Student: This site on a copper-binding protein from Pseudomonadota mixes exposed hydrophobic side chains with backbone polar groups and several positive charges. How does a 72-residue minibinder cover the greasy parts while satisfying the polar ones?

The target is: MKTHFAIAAVATLALSGLAYAKGDLTLKPTELEELTVGLGDSGFGVSQQKYELETGKSYTLTIKSTGKKECAWQSPGLFQNIFLRKVEAGGMEIKAVHLTELEFEEEGEAEMFFVPIKPGNYAWYCKGMEERGMKGEFIVK

The starting binder is: GEEEEERRRYAALIAEKFIRLYRENPGNEAVIIRAFLIAVSDDPDVLPLIIEYLRSKGYHEVVRLVEEELAQ

Structure prediction before any mutation:
């Protein structure tokens, strides 16, 4: 139900609406299947290759590395075409407008909170290890 | 202060990314505005500064639509 109060209430309702709408906007994001890189005896295995995402939907993705191979995890197309909410890693909450890479020099993990915007197919990869199979894609529709 | 100046710089960076994505995805404006609001939902002190920045740059229609979405 929408409230149609006097103009003086408009300013107050706008602030109340901000707090109210904000509460709704912080509802739990969709948790994507975790991505682990560095699997297998060789260390070039990955747990997932494709993610199908919807424009405007809030997601979280945990990226783990076993540490068997260094992984400079990149997805330049995705990074350019999302709103990044935050990254959580090592007990930190990292606020940034844009990422260029998440580099795993050893075993570790990072959780990316984001909302994809522009439809497209965006590669992800461990830089320099693409031909070894440390790669995949995000399909945003 | 120094905290406020940094908060304004951060707000300007978010605002510019928002406007770029808004302009690059015509026909999807309502979805993009909602996605923007979701993305900044953890930073309540920054949102007013983002709106102020957008208004100062003349994006009055975008500001109106953002404020309309917040009122829902």
């Amino acid at each position: 139900m929408k409230t149609h109060f006097a103009i003086a209430a408009v300013a107050t309702l706008a602030l109340s609406g901000l707090a109210y709408a904000k509460g709704d906007l912080t509802l739990k994001p969709t948790e994507l299947e975790e991505l682990t890189v560095g699997l297998g005896d060789s260390g070039f295995g990955v747990s997932q290759q494709k993610y199908e995402l919807e424009t405007g939907k809030s997601y979280t993705l945990t990226i783990k590395s076993t540490g068997k191979k260094e992984c400079a995890w990149q997805s330049p197309g995705l990074f350019q075409n999302i709103f990044l909410r935050k990254v959580e890693a090592g007990g930190m909450e990292i606020k940034a407008v844009h990422l260029t890479e998440l580099e795993f020099e050893e075993e570790g993990e990072a959780e990316m909170f984001f909302v994809p915007i522009k439809p497209g197919n965006y590669a992800w990869y461990c830089k320099g290890m693409e031909e070894r199979g440390m790669k995949g894609e995000f399909i945003v529709k | 202060g120094e905290e406020e100046e940094e908060r304004r710089r951060y707000a300007a960076l978010i605002a510019e990314k928002f406007i770029r994505l808004y302009r690059e995805n015509p026909g999807n404006e309502a979805v993009i505005i909602r996605a923007f609001l979701i993305a900044v939902s953890d930073d309540p002190d920054v949102l007013p500064l983002i709106i102020e920045y957008l208004r100062s740059k003349g994006y009055h229609e975008v500001v109106r639509l953002v404020e309309e979405e917040l009122a829902q």

Tutor: All structures and binding outcomes here are computed predictions, with no assay behind them. Binder helices 1 and 2 surround target Phe83, helix 1 also covers target Val97, and two loop aspartates meet positive charges. Each mutant is compared with the parent sequence, the best binder so far.

Student: What happens with p.Phe36His and p.Ser41Val?

Tutor: Binder Phe36, in helix 2, rests on target Phe83, while loop Ser41 grazes target Lys22, Leu25 and Arg85. Computed binding goes down sharply. His36 keeps the same partner, and Val41 brushes target Thr26 and Arg85. Polar histidine may suit the hydrophobic patch poorly, though neither edit is isolated.

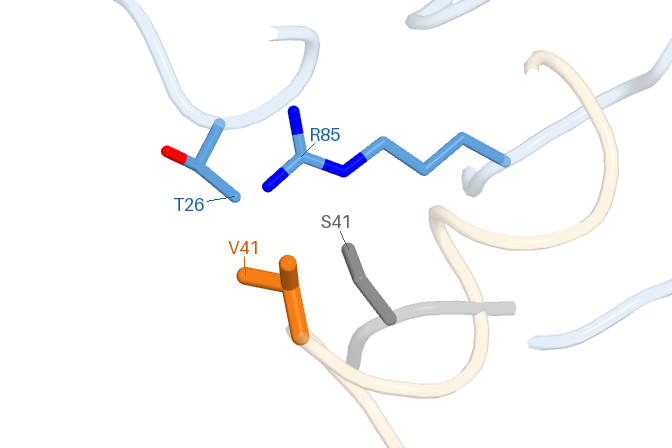
The p.Ser41Val edit near target Thr26 and Arg85 (blue), with the old side chain gray, the new one orange and the old binder overlaid on the new pose. Here and below, any dashes link polar atoms that lie close in one sampled model; the discussion ignores those that don't recur across predictions.

Student: And p.Arg20Lys with p.Pro44Glu?

Tutor: Binder Arg20, in helix 1, hydrogen-bonds to target Gln80, including its backbone; Pro44, in helix 3, has no steady partner. The pair is predicted to diminish binding greatly. Glu44 gains a salt bridge to target Lys22, but Lys20 disengages, and binder Lys17 loses its bond to target Phe79. Arginine's reach and multiple hydrogen-bond donors may matter here.

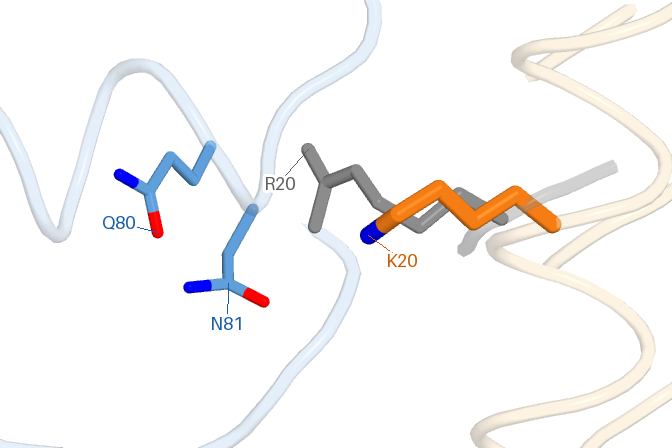
The p.Arg20Lys edit beside target Gln80 and Asn81.

Student: What about p.Ala35Gly and p.Phe36Leu?

Tutor: Both helix 2 residues lie against target Phe83, and Ala35 also meets target Val115. Computed binding goes up, and this mutant becomes the parent sequence. Leu36 retains its contact, while Gly35 only skims the patch. Less bulk may let the helix settle better, but the credit belongs to the pair.

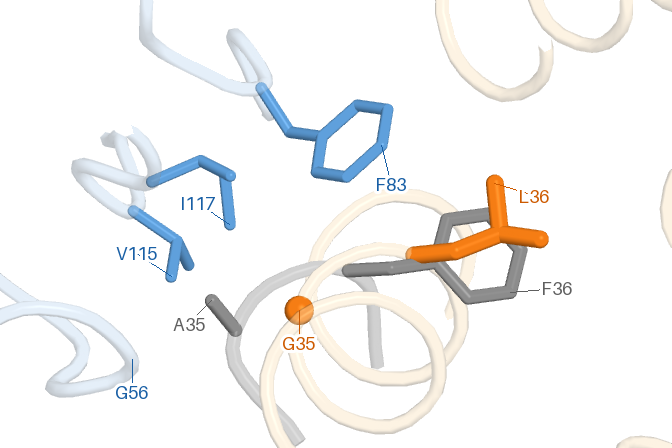
The p.Ala35Gly and p.Phe36Leu edits with target Phe83, Val115 and Ile117.

Student: How do p.Glu24Ser and p.Ile38Lys fare?

Tutor: Binder Glu24, in helix 1, grazes target Asn81 and Lys118; Ile38, in helix 2, sits against target Thr26, Ser58 and Val115. This mutant is predicted to diminish binding. The binder shifts, Ser24 has no lasting contact, and Lys38 hydrogen-bonds to the backbone of target Gly56. That bond perhaps fails to repay the lost packing.

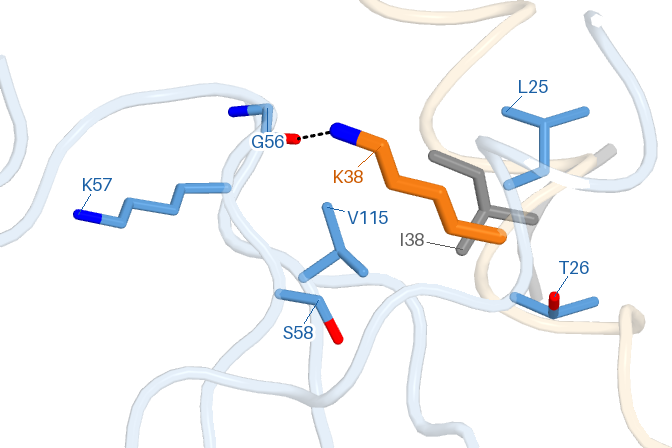
The p.Ile38Lys edit among target Thr26, Gly56, Ser58 and Val115.

Student: What follows from p.Gly35Met and p.Pro44Val?

Tutor: Binder Gly35 skims target Phe83, Val115 and Ile117, and Pro44 now touches target Leu15. Computed binding goes down steeply. Met35 presses on that patch plus target Thr55 and Gly56, while Val44 has no stable partner. The binder moves, and its Ile32 leaves target Phe83. Methionine may wedge the surfaces apart despite its added contacts.

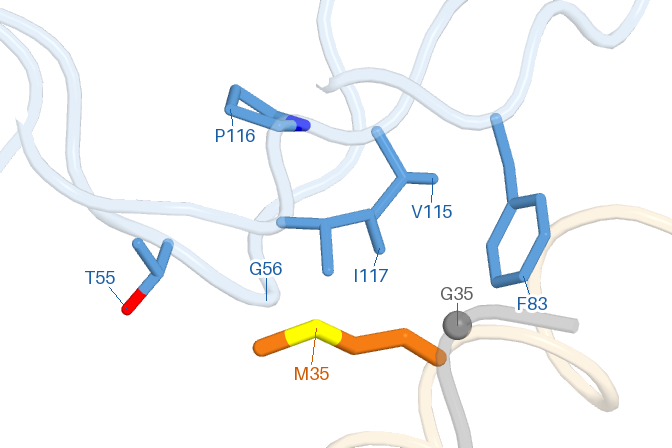
The p.Gly35Met edit with target Thr55, Phe83, Val115 and Ile117.

Student: And p.Asn25Lys with p.Leu36Asp?

Tutor: The binder's loop Asn25 leans on target Lys118, and its Leu36 on target Phe83. Together the edits are predicted to diminish binding severely. The binder cannot be placed reliably, so new contacts are unknown. Burying a carboxylate against a ring, or setting lysine beside lysine, could each be costly.

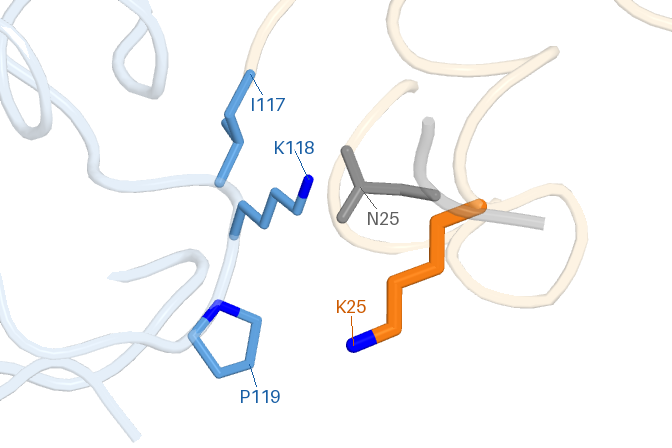
The p.Asn25Lys edit with target Ile117, Lys118 and Pro119.

Student: What do p.Val31Gln and p.Pro48Leu do?

Tutor: Binder Val31, in helix 2, contacts target Thr55; Pro48, in helix 3, has no regular partner. Computed binding is about level, so the parent sequence stays. Gln31 only brushes target Thr55, and Leu48 target Leu18, suggesting that the valine's packing contributes little.

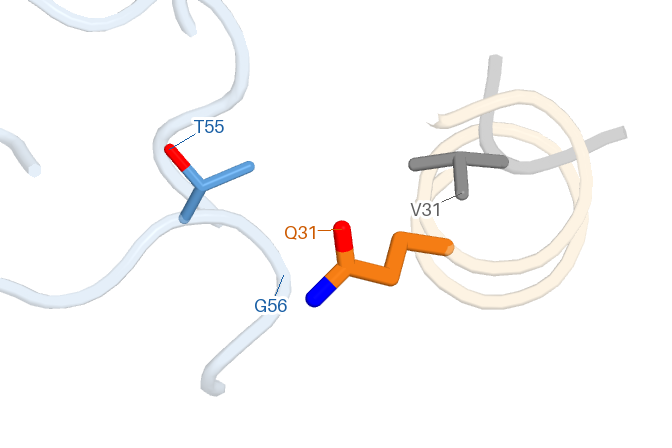
The p.Val31Gln edit near target Thr55 and Gly56.

Student: How about p.Gly35Ser and p.Leu36Met?

Tutor: Binder Gly35 lightly touches the patch around target Phe83, where Leu36 rests. Predicted binding hardly changes, and neither edit is kept. Ser35 fits against target Phe83 and Val115, and Met36 holds the ring contact. A small residue followed by a flexible hydrophobic one seems sufficient.

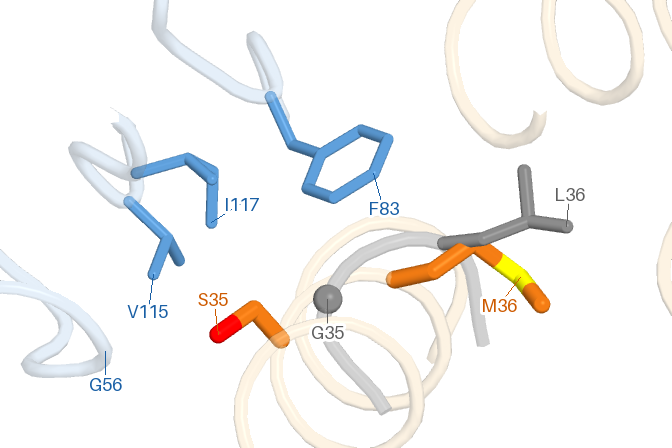
The p.Gly35Ser and p.Leu36Met edits facing target Phe83, Val115 and Ile117.

Student: What comes of p.Lys17Arg and p.Phe18Leu?

Tutor: In binder helix 1, Lys17 hydrogen-bonds to the backbone of target Phe79, Ile82 and Val97, and Phe18 meets target Phe83. The pair is predicted to boost binding and joins the parent sequence. With the binder repositioned, Arg17 bonds to target His98 and the backbone of target Phe79, Gln80 and Ile82. It also lies against target Gln80 and Phe83, sharing that ring with binder Leu18. Arginine's broad guanidinium group may suit these clustered acceptors, with leucine perhaps making room, but their effects cannot be separated.

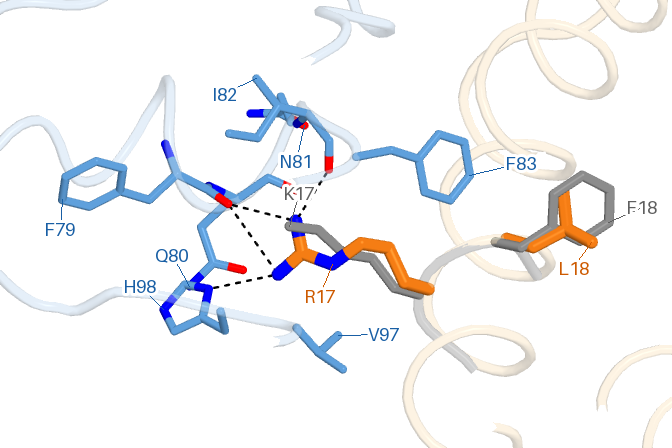
The p.Lys17Arg and p.Phe18Leu edits with target Phe79, Gln80, Ile82, Phe83 and His98, old binder overlaid.

Student: And p.Leu13Gly with p.Ile32Val?

Tutor: Binder Leu13, in helix 1, covers target Val97; Ile32, in helix 2, meets target Phe83 and Ile117. Computed binding holds steady, and the parent sequence stands. Val32 keeps both partners, while Gly13 scarcely reaches its own, so the leucine looks dispensable.

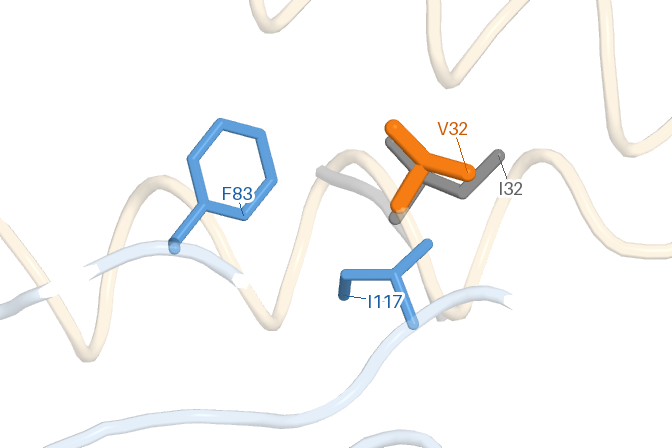
The p.Ile32Val edit against target Phe83 and Ile117, old binder overlaid.

Student: What about p.Gly1Ser and p.Pro48Arg?

Tutor: Neither the binder's terminal Gly1 nor its Pro48 consistently touches the target. Predicted binding is essentially unchanged, and the edits are dropped. The replacements find no partners either, which probably explains it.

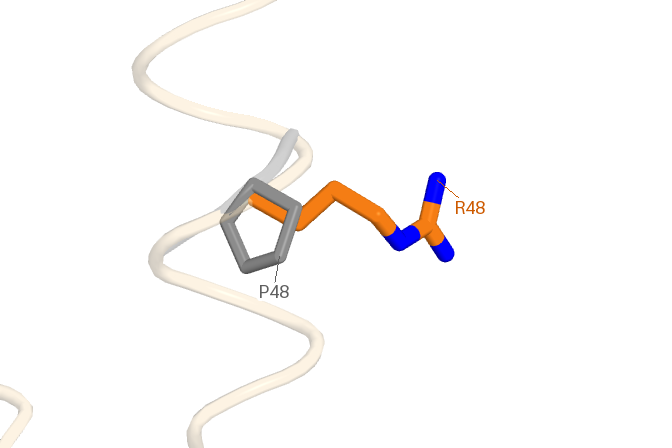
The p.Pro48Arg edit, old binder overlaid, with no target residue close enough to draw.

Student: How do p.Glu24Lys and p.Arg55Ser fare?

Tutor: Binder Glu24 now forms a salt bridge with target Lys118; Arg55, in helix 3, has no steady contact. Computed binding goes down. Lys24 merely grazes that lysine, Ser55 stays unengaged, and binder Arg17 loses its hold on target Gln80. Charge reversal is the likelier cause, as it turns attraction into repulsion.

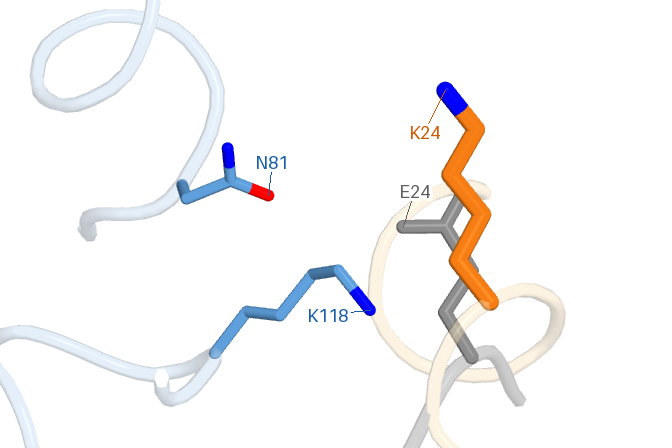
The p.Glu24Lys edit near target Asn81 and Lys118.

Student: And p.Ile32Val with p.Ser41Ile?

Tutor: Binder Ile32 spans target Phe83 and Ile117, while Ser41 brushes target Lys22, Leu25 and Arg85. Little changes in computed binding, so the parent sequence remains. Ile41 settles against target Arg85, but Val32 loses target Ile117, and binder Glu24 loses its salt bridge. Gains and losses may cancel.

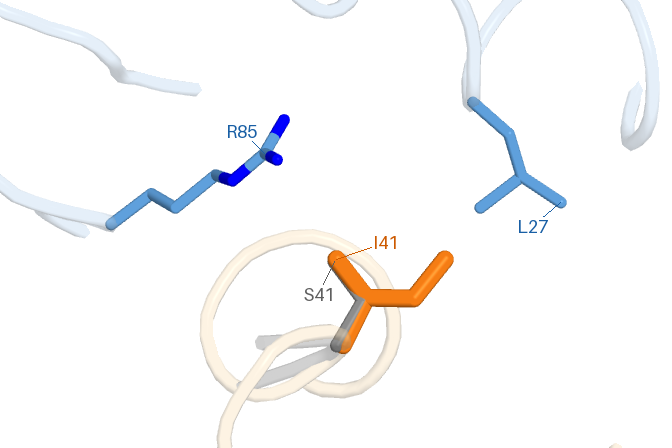
The p.Ser41Ile edit beside target Leu27 and Arg85, old binder overlaid.

Student: What if p.Ile32Val comes with p.Glu69Met?

Tutor: Binder Ile32 again starts on target Phe83 and Ile117; Glu69, in helix 4, lies outside the interface. Predicted binding stays similar, and neither edit is adopted. Val32 keeps both contacts and Met69 gains none. Valine appears adequate here.

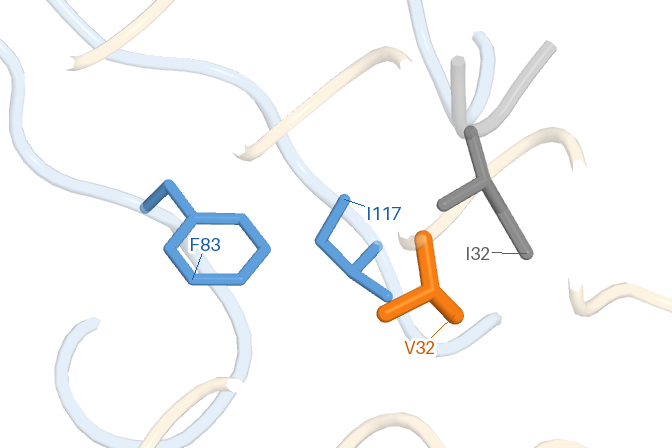
The p.Ile32Val edit with target Phe83 and Ile117.

Student: What happens with p.Leu21Ile and p.Ala39Gln?

Tutor: Binder Leu21, in helix 1, covers target Phe83 and Ile117, and Ala39, in helix 2, touches the same ring. Computed binding goes far down. Ile21 loses target Ile117, Gln39 extends to target Leu84, and binder Arg17 and Leu36 come off target Phe83, despite new hydrogen bonds elsewhere. Altered branching or extra bulk may spoil the fit around the ring.

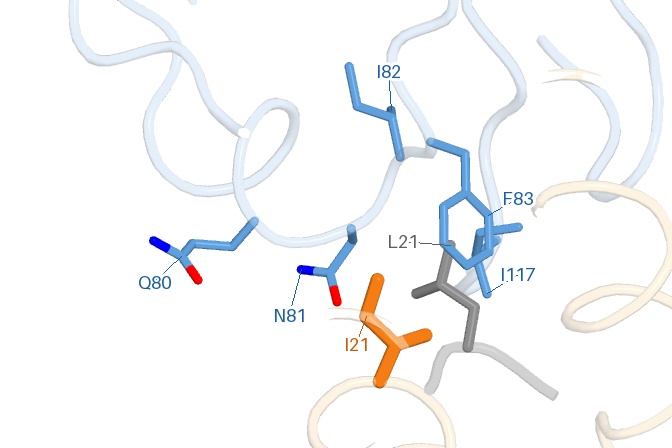
The p.Leu21Ile edit among target Asn81, Phe83 and Ile117.

Student: And p.Leu13Gly with p.Ile14Leu?

Tutor: Both helix 1 residues rest on target Val97. Computed binding is much the same, leaving the parent sequence in place. Leu14 keeps the contact, Gly13 nearly loses it, and binder Arg17 gains a bond to that valine's backbone. This edge seems forgiving.

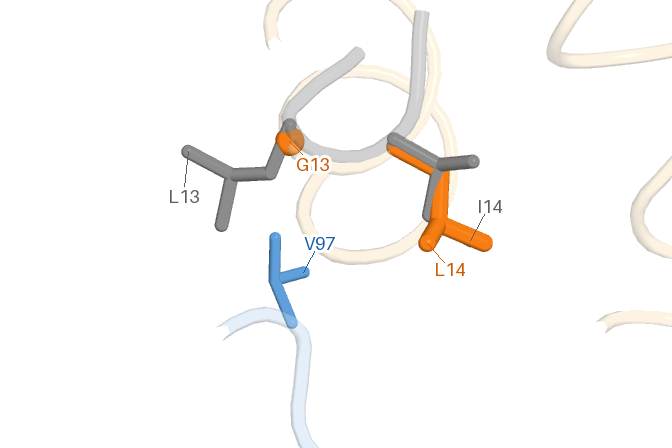
The p.Ile14Leu and p.Leu13Gly edits beside target Val97.

Student: Which design comes out best overall?

Tutor: The one carrying p.Lys17Arg, p.Phe18Leu, p.Ala35Gly and p.Phe36Leu. It is predicted to boost binding over the start, with a confidently modelled interface.

Its sequence is: GEEEEERRRYAALIAERLIRLYRENPGNEAVIIRGLLIAVSDDPDVLPLIIEYLRSKGYHEVVRLVEEELAQ

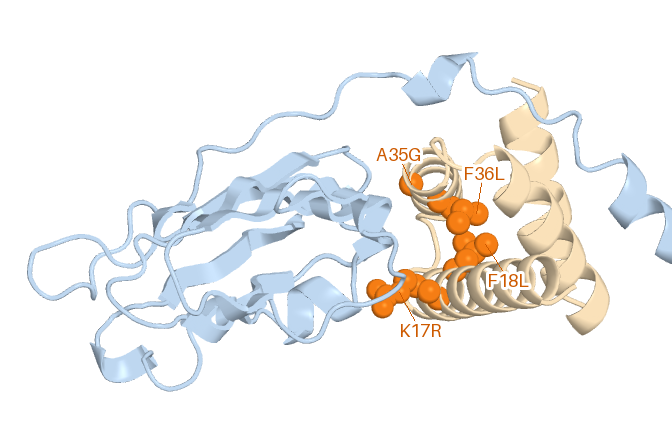
The whole final complex, with the target pale blue, the binder pale orange and side chains that differ from the start as orange spheres.

Student: So what does this target want from a binder?

Tutor: The predictions favor a snug hydrophobic enclosure for target Phe83, built from binder Leu18, Leu21, Ile32, Leu36 and Ala39, with a small residue at 35. Binder Ile38 covers target Val115, while binder Tyr10, Leu13 and Ile14 cover target Val97, with some freedom at 13 and 14.

Around that core, they favor binder arginines at 17 and 20 bonding to the target backbone, and binder Glu24, Asp42 and Asp43 facing target Lys118, Arg85 and Lys95, respectively. The roles of Tyr10 and the aspartates rest on modelled contacts alone.

Because the edits come in pairs, the warnings are inferences. On the binder, the predictions lean against bulk at 35 or 39, polar or charged side chains at 36 or 38, beta-branching at 21, and lysine at 20, 24 or 25.